Side-chain replacements in a nanobody against an ArsR regulator

The target is a bacterial ArsR family transcriptional regulator: MGATKAYEFSTTENRLAKYAKALAHPARIAILKLLAKKATCQCGDIVEELPLSQSTVSQHLKELKEAGLIKGEIEGAKVCYCIDEKEWKQAQAWINKLFDTYNGGSNCC

The starting binder is a nanobody: EVQLVESGGGLVKPGGSLRLSCAASGFTFSGSIMAWFRQAPGKEREFVSAITFSDLIAYADSVKGRFTISRDNAKNSLYLQMNSLRAEDTAVYYCAAARGYVSNIGEEYFDVWGQGTLVTVSS

Folding the sequences together gives this model.
Amino acid sequence: MGATKAYEFSTTENRLAKYAKALAHPARIAILKLLAKKATCQCGDIVEELPLSQSTVSQHLKELKEAGLIKGEIEGAKVCYCIDEKEWKQAQAWINKLFDTYNGGSNCC
Amino acid sequence: EVQLVESGGGLVKPGGSLRLSCAASGFTFSGSIMAWFRQAPGKEREFVSAITFSDLIAYADSVKGRFTISRDNAKNSLYLQMNSLRAEDTAVYYCAAARGYVSNIGEEYFDVWGQGTLVTVSS
Repeated sequence: MGATKAYEFSTTENRLAKYAKALAHPARIAILKLLAKKATCQCGDIVEELPLSQSTVSQHLKELKEAGLIKGEIEGAKVCYCIDEKEWKQAQAWINKLFDTYNGGSNCC
Repeated sequence: EVQLVESGGGLVKPGGSLRLSCAASGFTFSGSIMAWFRQAPGKEREFVSAITFSDLIAYADSVKGRFTISRDNAKNSLYLQMNSLRAEDTAVYYCAAARGYVSNIGEEYFDVWGQGTLVTVSS
């Protein structure tokens, strides 16, 4: 097995890539914006508020949860989702840290 | 066609274990909520466990700690590992699916059902 081992990415690059991948779809941005508006976990029909098919919504919710940006629970018979506040703040911090590495005013050309 | 086929039922002594399987075809398995229900003779069908498309899991109180639900999206398969079986677990076990996005695991939301597999727990 001649795997390319020239680069092993740090925890920083891997965390950034995880969050960036989760954000890299307009449907997932729309879902996050909808959930971010709610004061509590959304238990109900998210599909009615989004221009998405039911199968598309379920896949996007799965991807957002796997990335950690949302959390879910089952309350009685209801399936509920909400922003994972801790992960949300971490995602913000890591993304800001990336943008902060460019100070501006530098001229490479 | 749209189909769920259960297997793995049988006769087992109290305290024993069984693993039920459910093979799905004809619909998008990975986007569905999957569940197990059971019906004992002369009783109404009751909820056992559910697992959502995002791997949220619920169990009936009567099976918590003894049963474990799981799914394998690559194989379009749902499983139920049943340990520490009791006589009151004797029932026909049904695999069920709620296709598409569904925000509820109530029995009325499940639109695809298997034919069931019999589990008998007896000395």

Residues are numbered sequentially along each chain, not by an antibody scheme. At the site, the target's helices offer hydrophobic Ile46, Val47, Val57 and Leu61, polar Gln54 and Ser58, and positively charged Lys62 and Lys65. Its strands add Ile74, Val79 and Tyr81, and its loops Gly44, Asp45 and Ala77. All structures and outcomes here are a model's predictions, plausible but untested by experiment.

What happens with I33L/F53L, in CDR1 and CDR2?

Result: The pair is predicted to bind worse than the start. Binder Phe53 rests on target Ser58 and Leu61, while Ile33 only grazes target Val79. Losing the aromatic ring may be the cost, but the variant has no reliable pose, and neither replacement is tested alone.

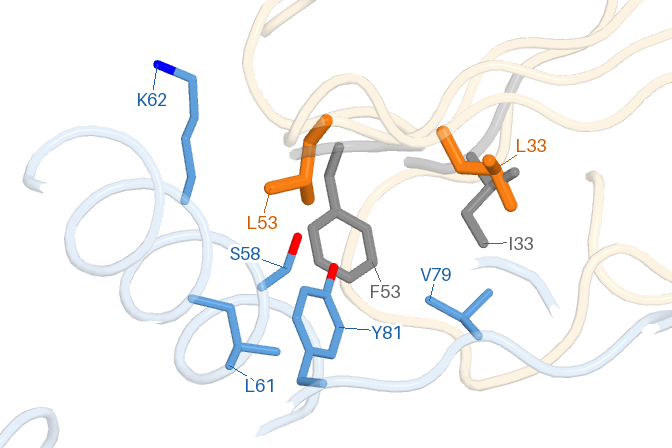
I33L/F53L, with old side chains gray, new ones orange, and target Ser58, Leu61 and Val79 blue. Each close-up shows one of several predicted models, with close polar atoms joined by dashes; the discussion ignores those that don't recur across predictions.

How does S54E/L56Y fare in CDR2?

Result: It comes out far behind in the prediction. Binder Ser54 hydrogen-bonds to target Tyr81, and Leu56 lies against the target strand from Gly72 to Ile74. Two larger side chains may crowd this area, though the model cannot place the variant with confidence.

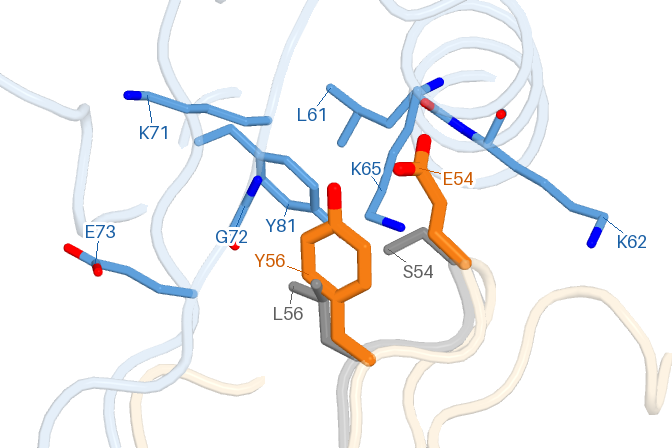
S54E/L56Y laid onto the earlier pose, near target Lys65, Gly72 and Tyr81.

What does Y101T do in CDR3?

Result: It is predicted to be beneficial, and becomes the best design so far. The tyrosine covers the target's hydrophobic helical patch, whereas threonine hydrogen-bonds to target Asp45. Neighbouring binder Val102 gains contact with target Val47 and Val57, which may help make up for the missing ring.

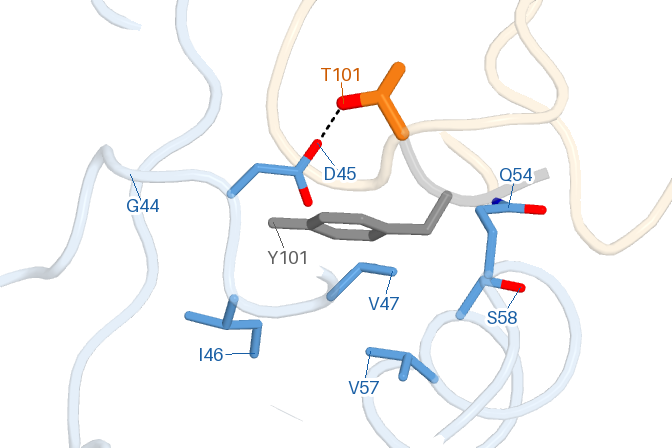
Y101T beside target Asp45, Val47, Gln54 and Val57.

What about S103I, further along CDR3?

Result: This is a much poorer predicted binder. The hydroxyl of binder Ser103 hydrogen-bonds to the target backbone at Gly44 and Val79. Isoleucine has no hydroxyl and needs more room, a plausible explanation with no dependable pose to confirm it.

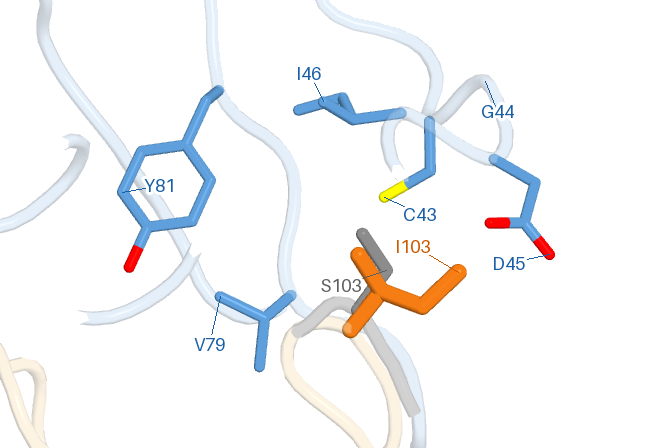
S103I near target Gly44, Asp45 and Val79.

And S103T at the same position?

Result: The replacement is predicted to be deleterious. Threonine keeps the bond to target Gly44 and the backbone pairing with Val79, but loses the side-chain bond to Val79. It also presses against target Cys43 and Ile46, suggesting that even an extra methyl group fits awkwardly.

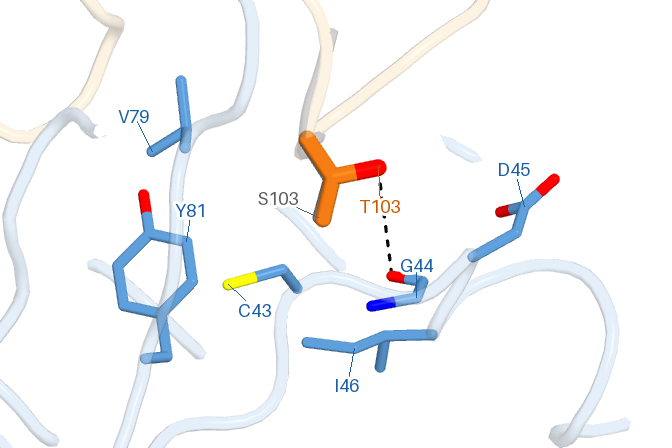
S103T among target Cys43, Gly44, Ile46 and Val79.

How does L56W/N104H, spanning CDR2 and CDR3, compare?

Result: It is predicted to bind far worse. Binder Leu56 touches target Lys65, Gly72 and Ile74, while Asn104 hydrogen-bonds to target Asp45 and Lys78. Tryptophan may be too bulky, but with no trustworthy pose the cause stays open.

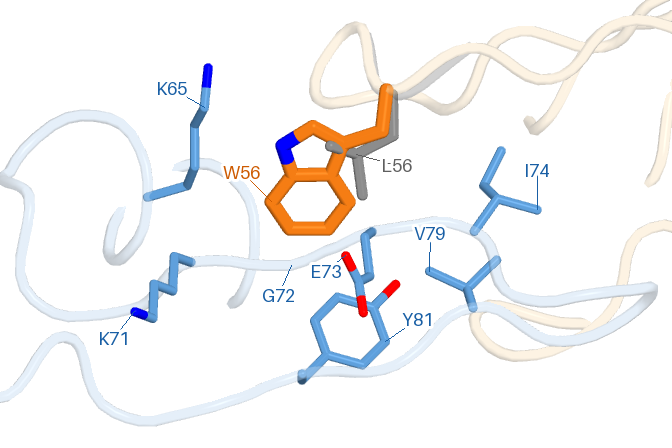
L56W near target Lys65, Gly72 and Ile74.

What follows from V102F in CDR3?

Result: The prediction puts it far behind. Valine nestles against target Val47, Val57, Ser58 and Leu61, whereas phenylalanine reaches only Val47 and Gln54. Binder Gly31 also loses its backbone bonds to the target, so the ring probably disturbs the fit beyond its own loop.

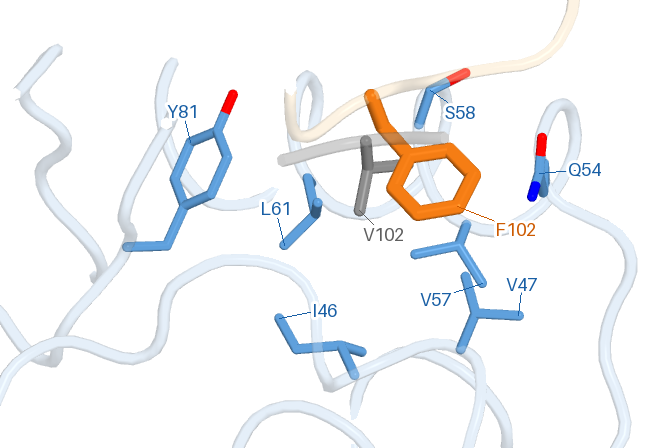
V102F beside target Val47, Gln54, Val57 and Leu61.

Where does S103Y leave the design?

Result: It is predicted to be strongly deleterious. Tyrosine reaches target Ile46 and Val47 but gives up serine's side-chain hydrogen bonds. Binder Val102 also loses contact with target Val57, as though the two side chains compete for space.

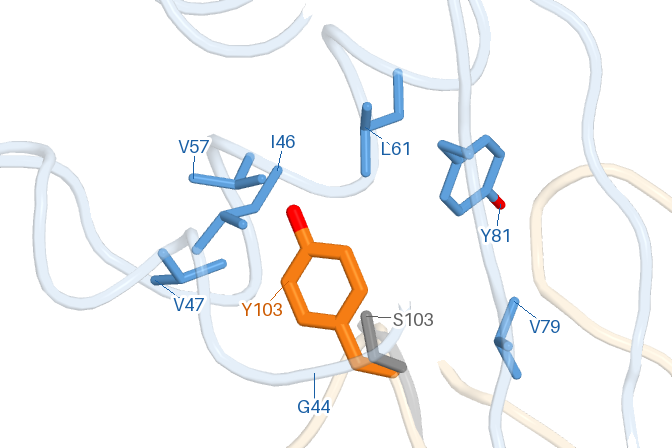
S103Y near target Gly44, Ile46 and Val47.

What is the effect of S54D in CDR2?

Result: The variant is predicted to bind better, and Asp54 is carried forward with Thr101. Aspartate keeps serine's backbone bond to target Lys65, adds a salt bridge to that lysine and hydrogen-bonds to target Tyr81. A short, negative side chain appears well matched to this positive edge of the site.

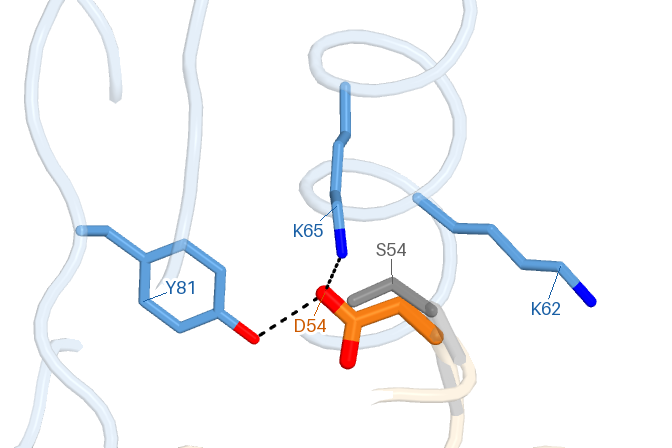
S54D with target Lys62, Lys65 and Tyr81.

How does G31L in CDR1 turn out?

Result: It is predicted to be neutral, so glycine stays. The backbone bonds to target Gln54 and Ser58 persist, and leucine adds contact with Ser55, Ser58 and Gln59. These polar residues may offer a hydrophobic side chain little reward.

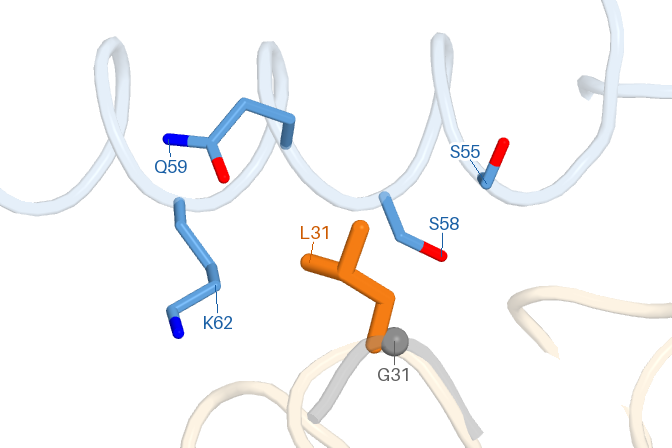
G31L beside target Ser55, Ser58 and Gln59.

What does G100R/S103Y do in CDR3?

Result: This step yields a poorer predicted binder. Arginine, like the glycine before it, hardly meets the target. Tyrosine extends to target Ile46, Val47 and Leu61 and hydrogen-bonds to Ser58, but binder Asp54 loses its salt bridge and Phe53 leaves target Leu61. The new contacts may displace more useful ones.

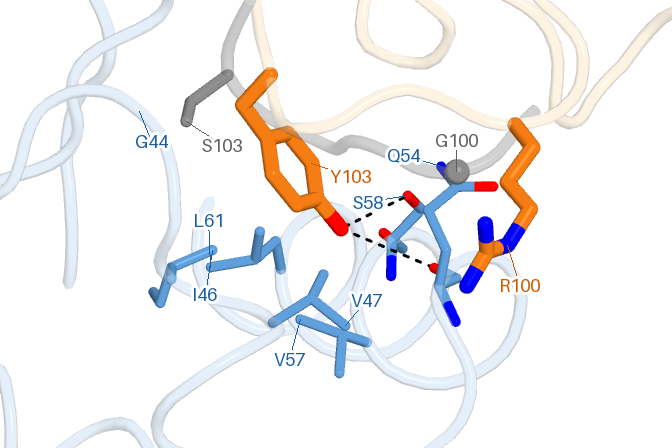
G100R/S103Y near target Ile46, Gln54, Ser58 and Leu61.

What about T101Y/I105L, also in CDR3?

Result: The pair comes out ahead in the prediction, and both replacements are kept. Tyrosine trades threonine's bond to target Asp45 for bonds to the backbone of Gly44 and Ile46, and spreads across the hydrophobic patch. Binder Leu105 retains isoleucine's contacts with target Ala77 and adds Ile74 and Val79. Threonine is preferred in the earlier comparison, so tyrosine's value may depend on its surroundings, or leucine may supply the gain.

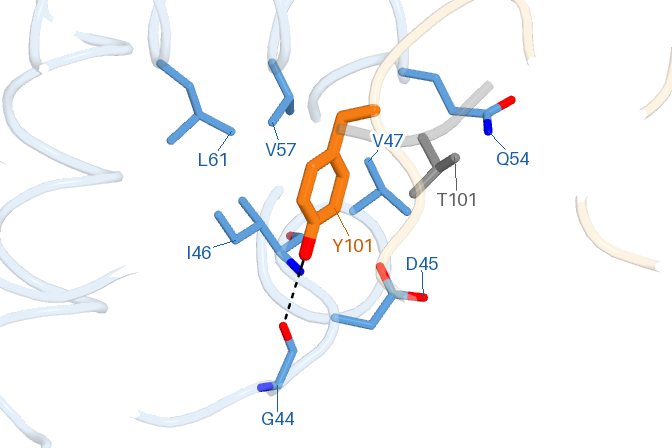
T101Y, with the old binder laid onto the new pose, near target Gly44, Ile46 and Leu61.

How does D54Y/L56E fare in CDR2?

Result: Predicted binding is far worse. The step removes the charge that pairs with target Lys65 and puts a carboxylate where leucine meets target Glu73 and Ile74. Either could hurt, and no reliable pose emerges to tell them apart.

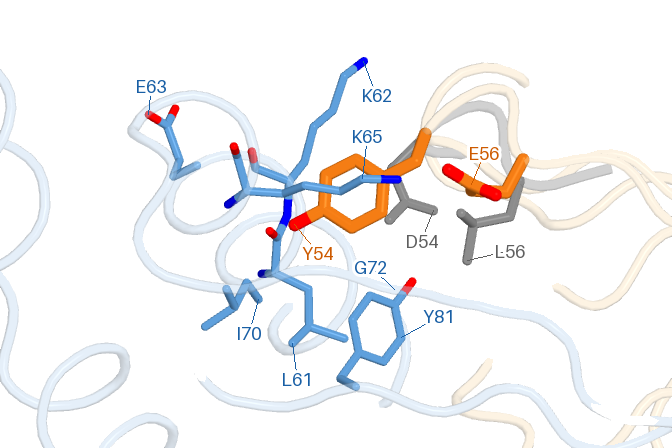
D54Y/L56E laid onto the earlier pose, near target Lys65, Gly72 and Tyr81.

What happens with F53D/V102A, in CDR2 and CDR3?

Result: The combination is predicted to be highly deleterious. Binder Val102 now only brushes the target, while Phe53 still covers target Ser58 and Leu61. A charge beside that leucine seems the likelier problem, though the replacements are not separated and the pose is uncertain.

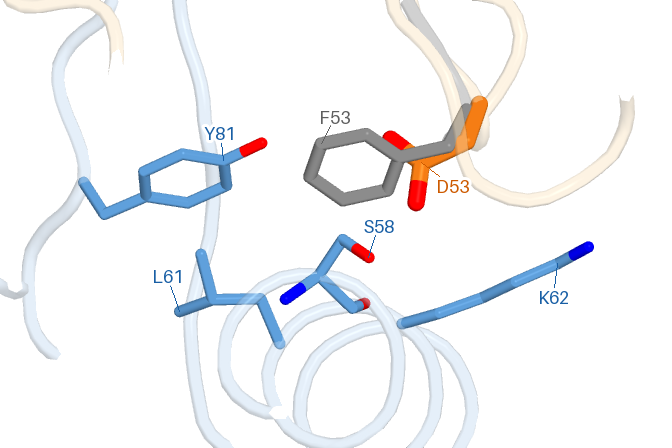
F53D laid onto the earlier pose, beside target Ser58 and Leu61.

What does Y101R do in CDR3?

Result: It falls far behind in the prediction. Tyrosine's broad packing and hydrogen bonds give way to a glancing contact with target Gln54. A flexible, charged side chain seems ill suited to the hydrophobic patch, even with target Asp45 nearby.

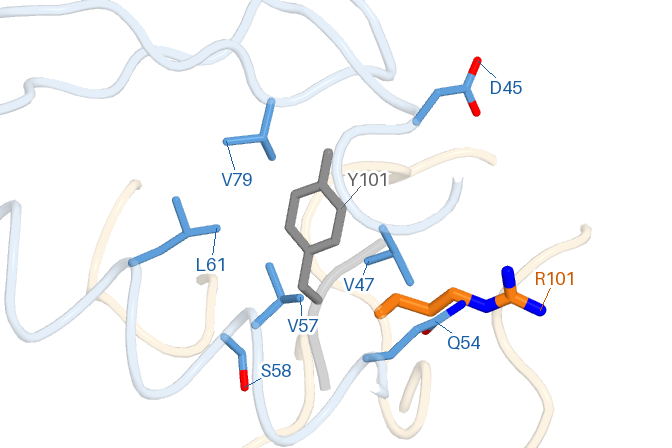
Y101R near target Asp45, Val47, Gln54 and Val57.

How does D54F/G100R, in CDR2 and CDR3, compare?

Result: It is a far poorer predicted binder. Phenylalanine contacts target Leu61, Ile70 and Gly72 but cannot form aspartate's salt bridge. Binder Arg100 gains a backbone bond to target Gln54, while Tyr101 loses its bonds to target Gly44 and Ile46. The polar losses may outweigh the added packing, though neither replacement can be blamed alone.

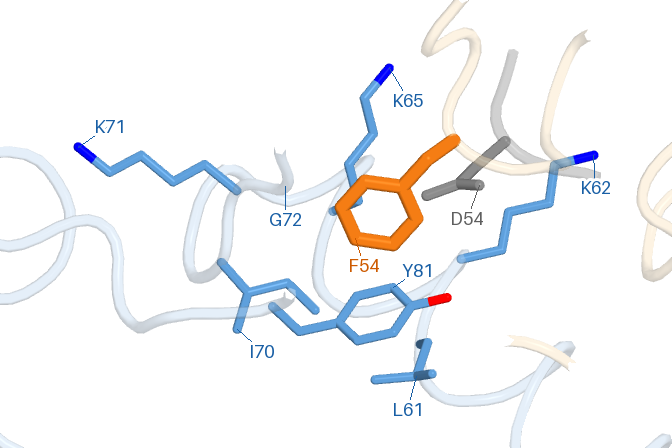
D54F among target Leu61, Lys65, Ile70 and Tyr81.

What is the effect of S30I in CDR1?

Result: The prediction is about level, and serine stays. Either side chain only skims target Lys62, which suggests a peripheral position.

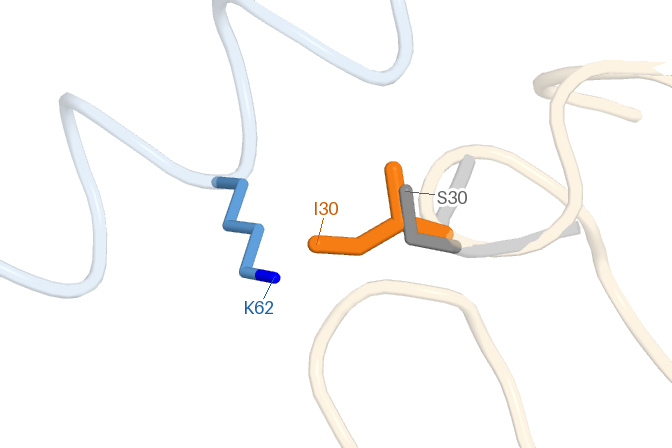
S30I near target Lys62.

And N104H on its own, in CDR3?

Result: It is predicted to be neutral and is not kept. Histidine leans on target Ala77 just as asparagine does. This points toward tryptophan as the trouble in L56W/N104H, although binder Asn104 has different contacts in that earlier design.

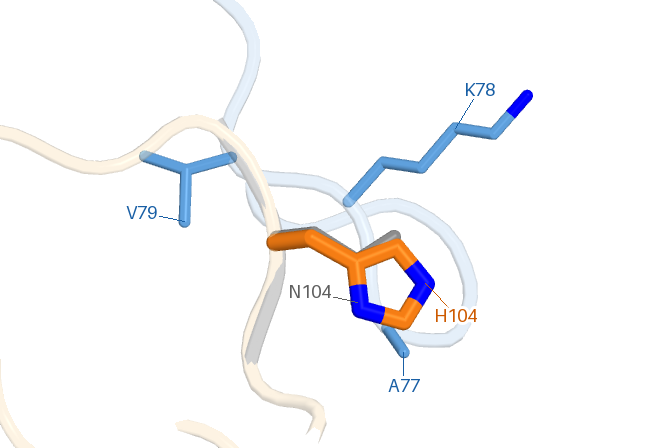
N104H beside target Ala77, Lys78 and Val79.

The best design overall differs from the start by S54D/I105L, with position 101 back at tyrosine, and is predicted to bind far better through a confidently modelled interface: EVQLVESGGGLVKPGGSLRLSCAASGFTFSGSIMAWFRQAPGKEREFVSAITFDDLIAYADSVKGRFTISRDNAKNSLYLQMNSLRAEDTAVYYCAAARGYVSNLGEEYFDVWGQGTLVTVSS

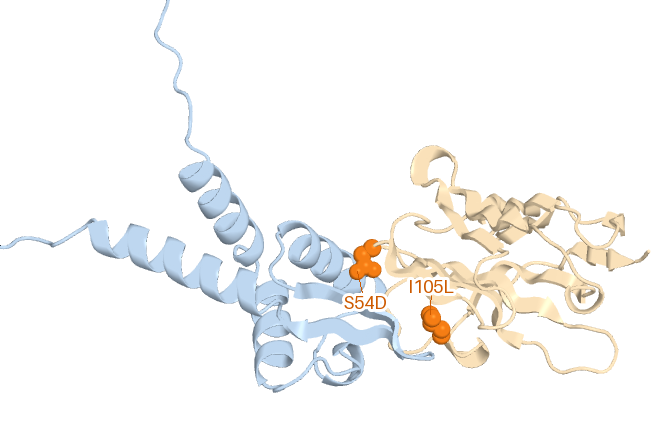
The final complex, with the target pale blue, the binder pale orange and the S54D/I105L side chains as orange spheres.

In CDR2, the predictions favor a short acidic side chain at binder position 54, facing target Lys65 and Tyr81. They also favor keeping hydrophobic Phe53 and Leu56 on either side, though these are only varied alongside other replacements.

In CDR3, they favor Tyr101 across the target's hydrophobic patch together with Leu105 against target Ile74, Ala77 and Val79. Threonine is also workable at 101, with binder Val102 covering part of the patch. Position 103 does best as a small serine, its backbone paired with target Val79.

The predictions argue against arginine at binder position 101, extra bulk at 102 or 103, and probably large rings at 54 or 56 and negative charge at 53 or 56. The single replacements at 30, 31 and 104 matter little. Added packing appears to be a poor trade when it costs the interface its existing hydrogen bonds or its salt bridge.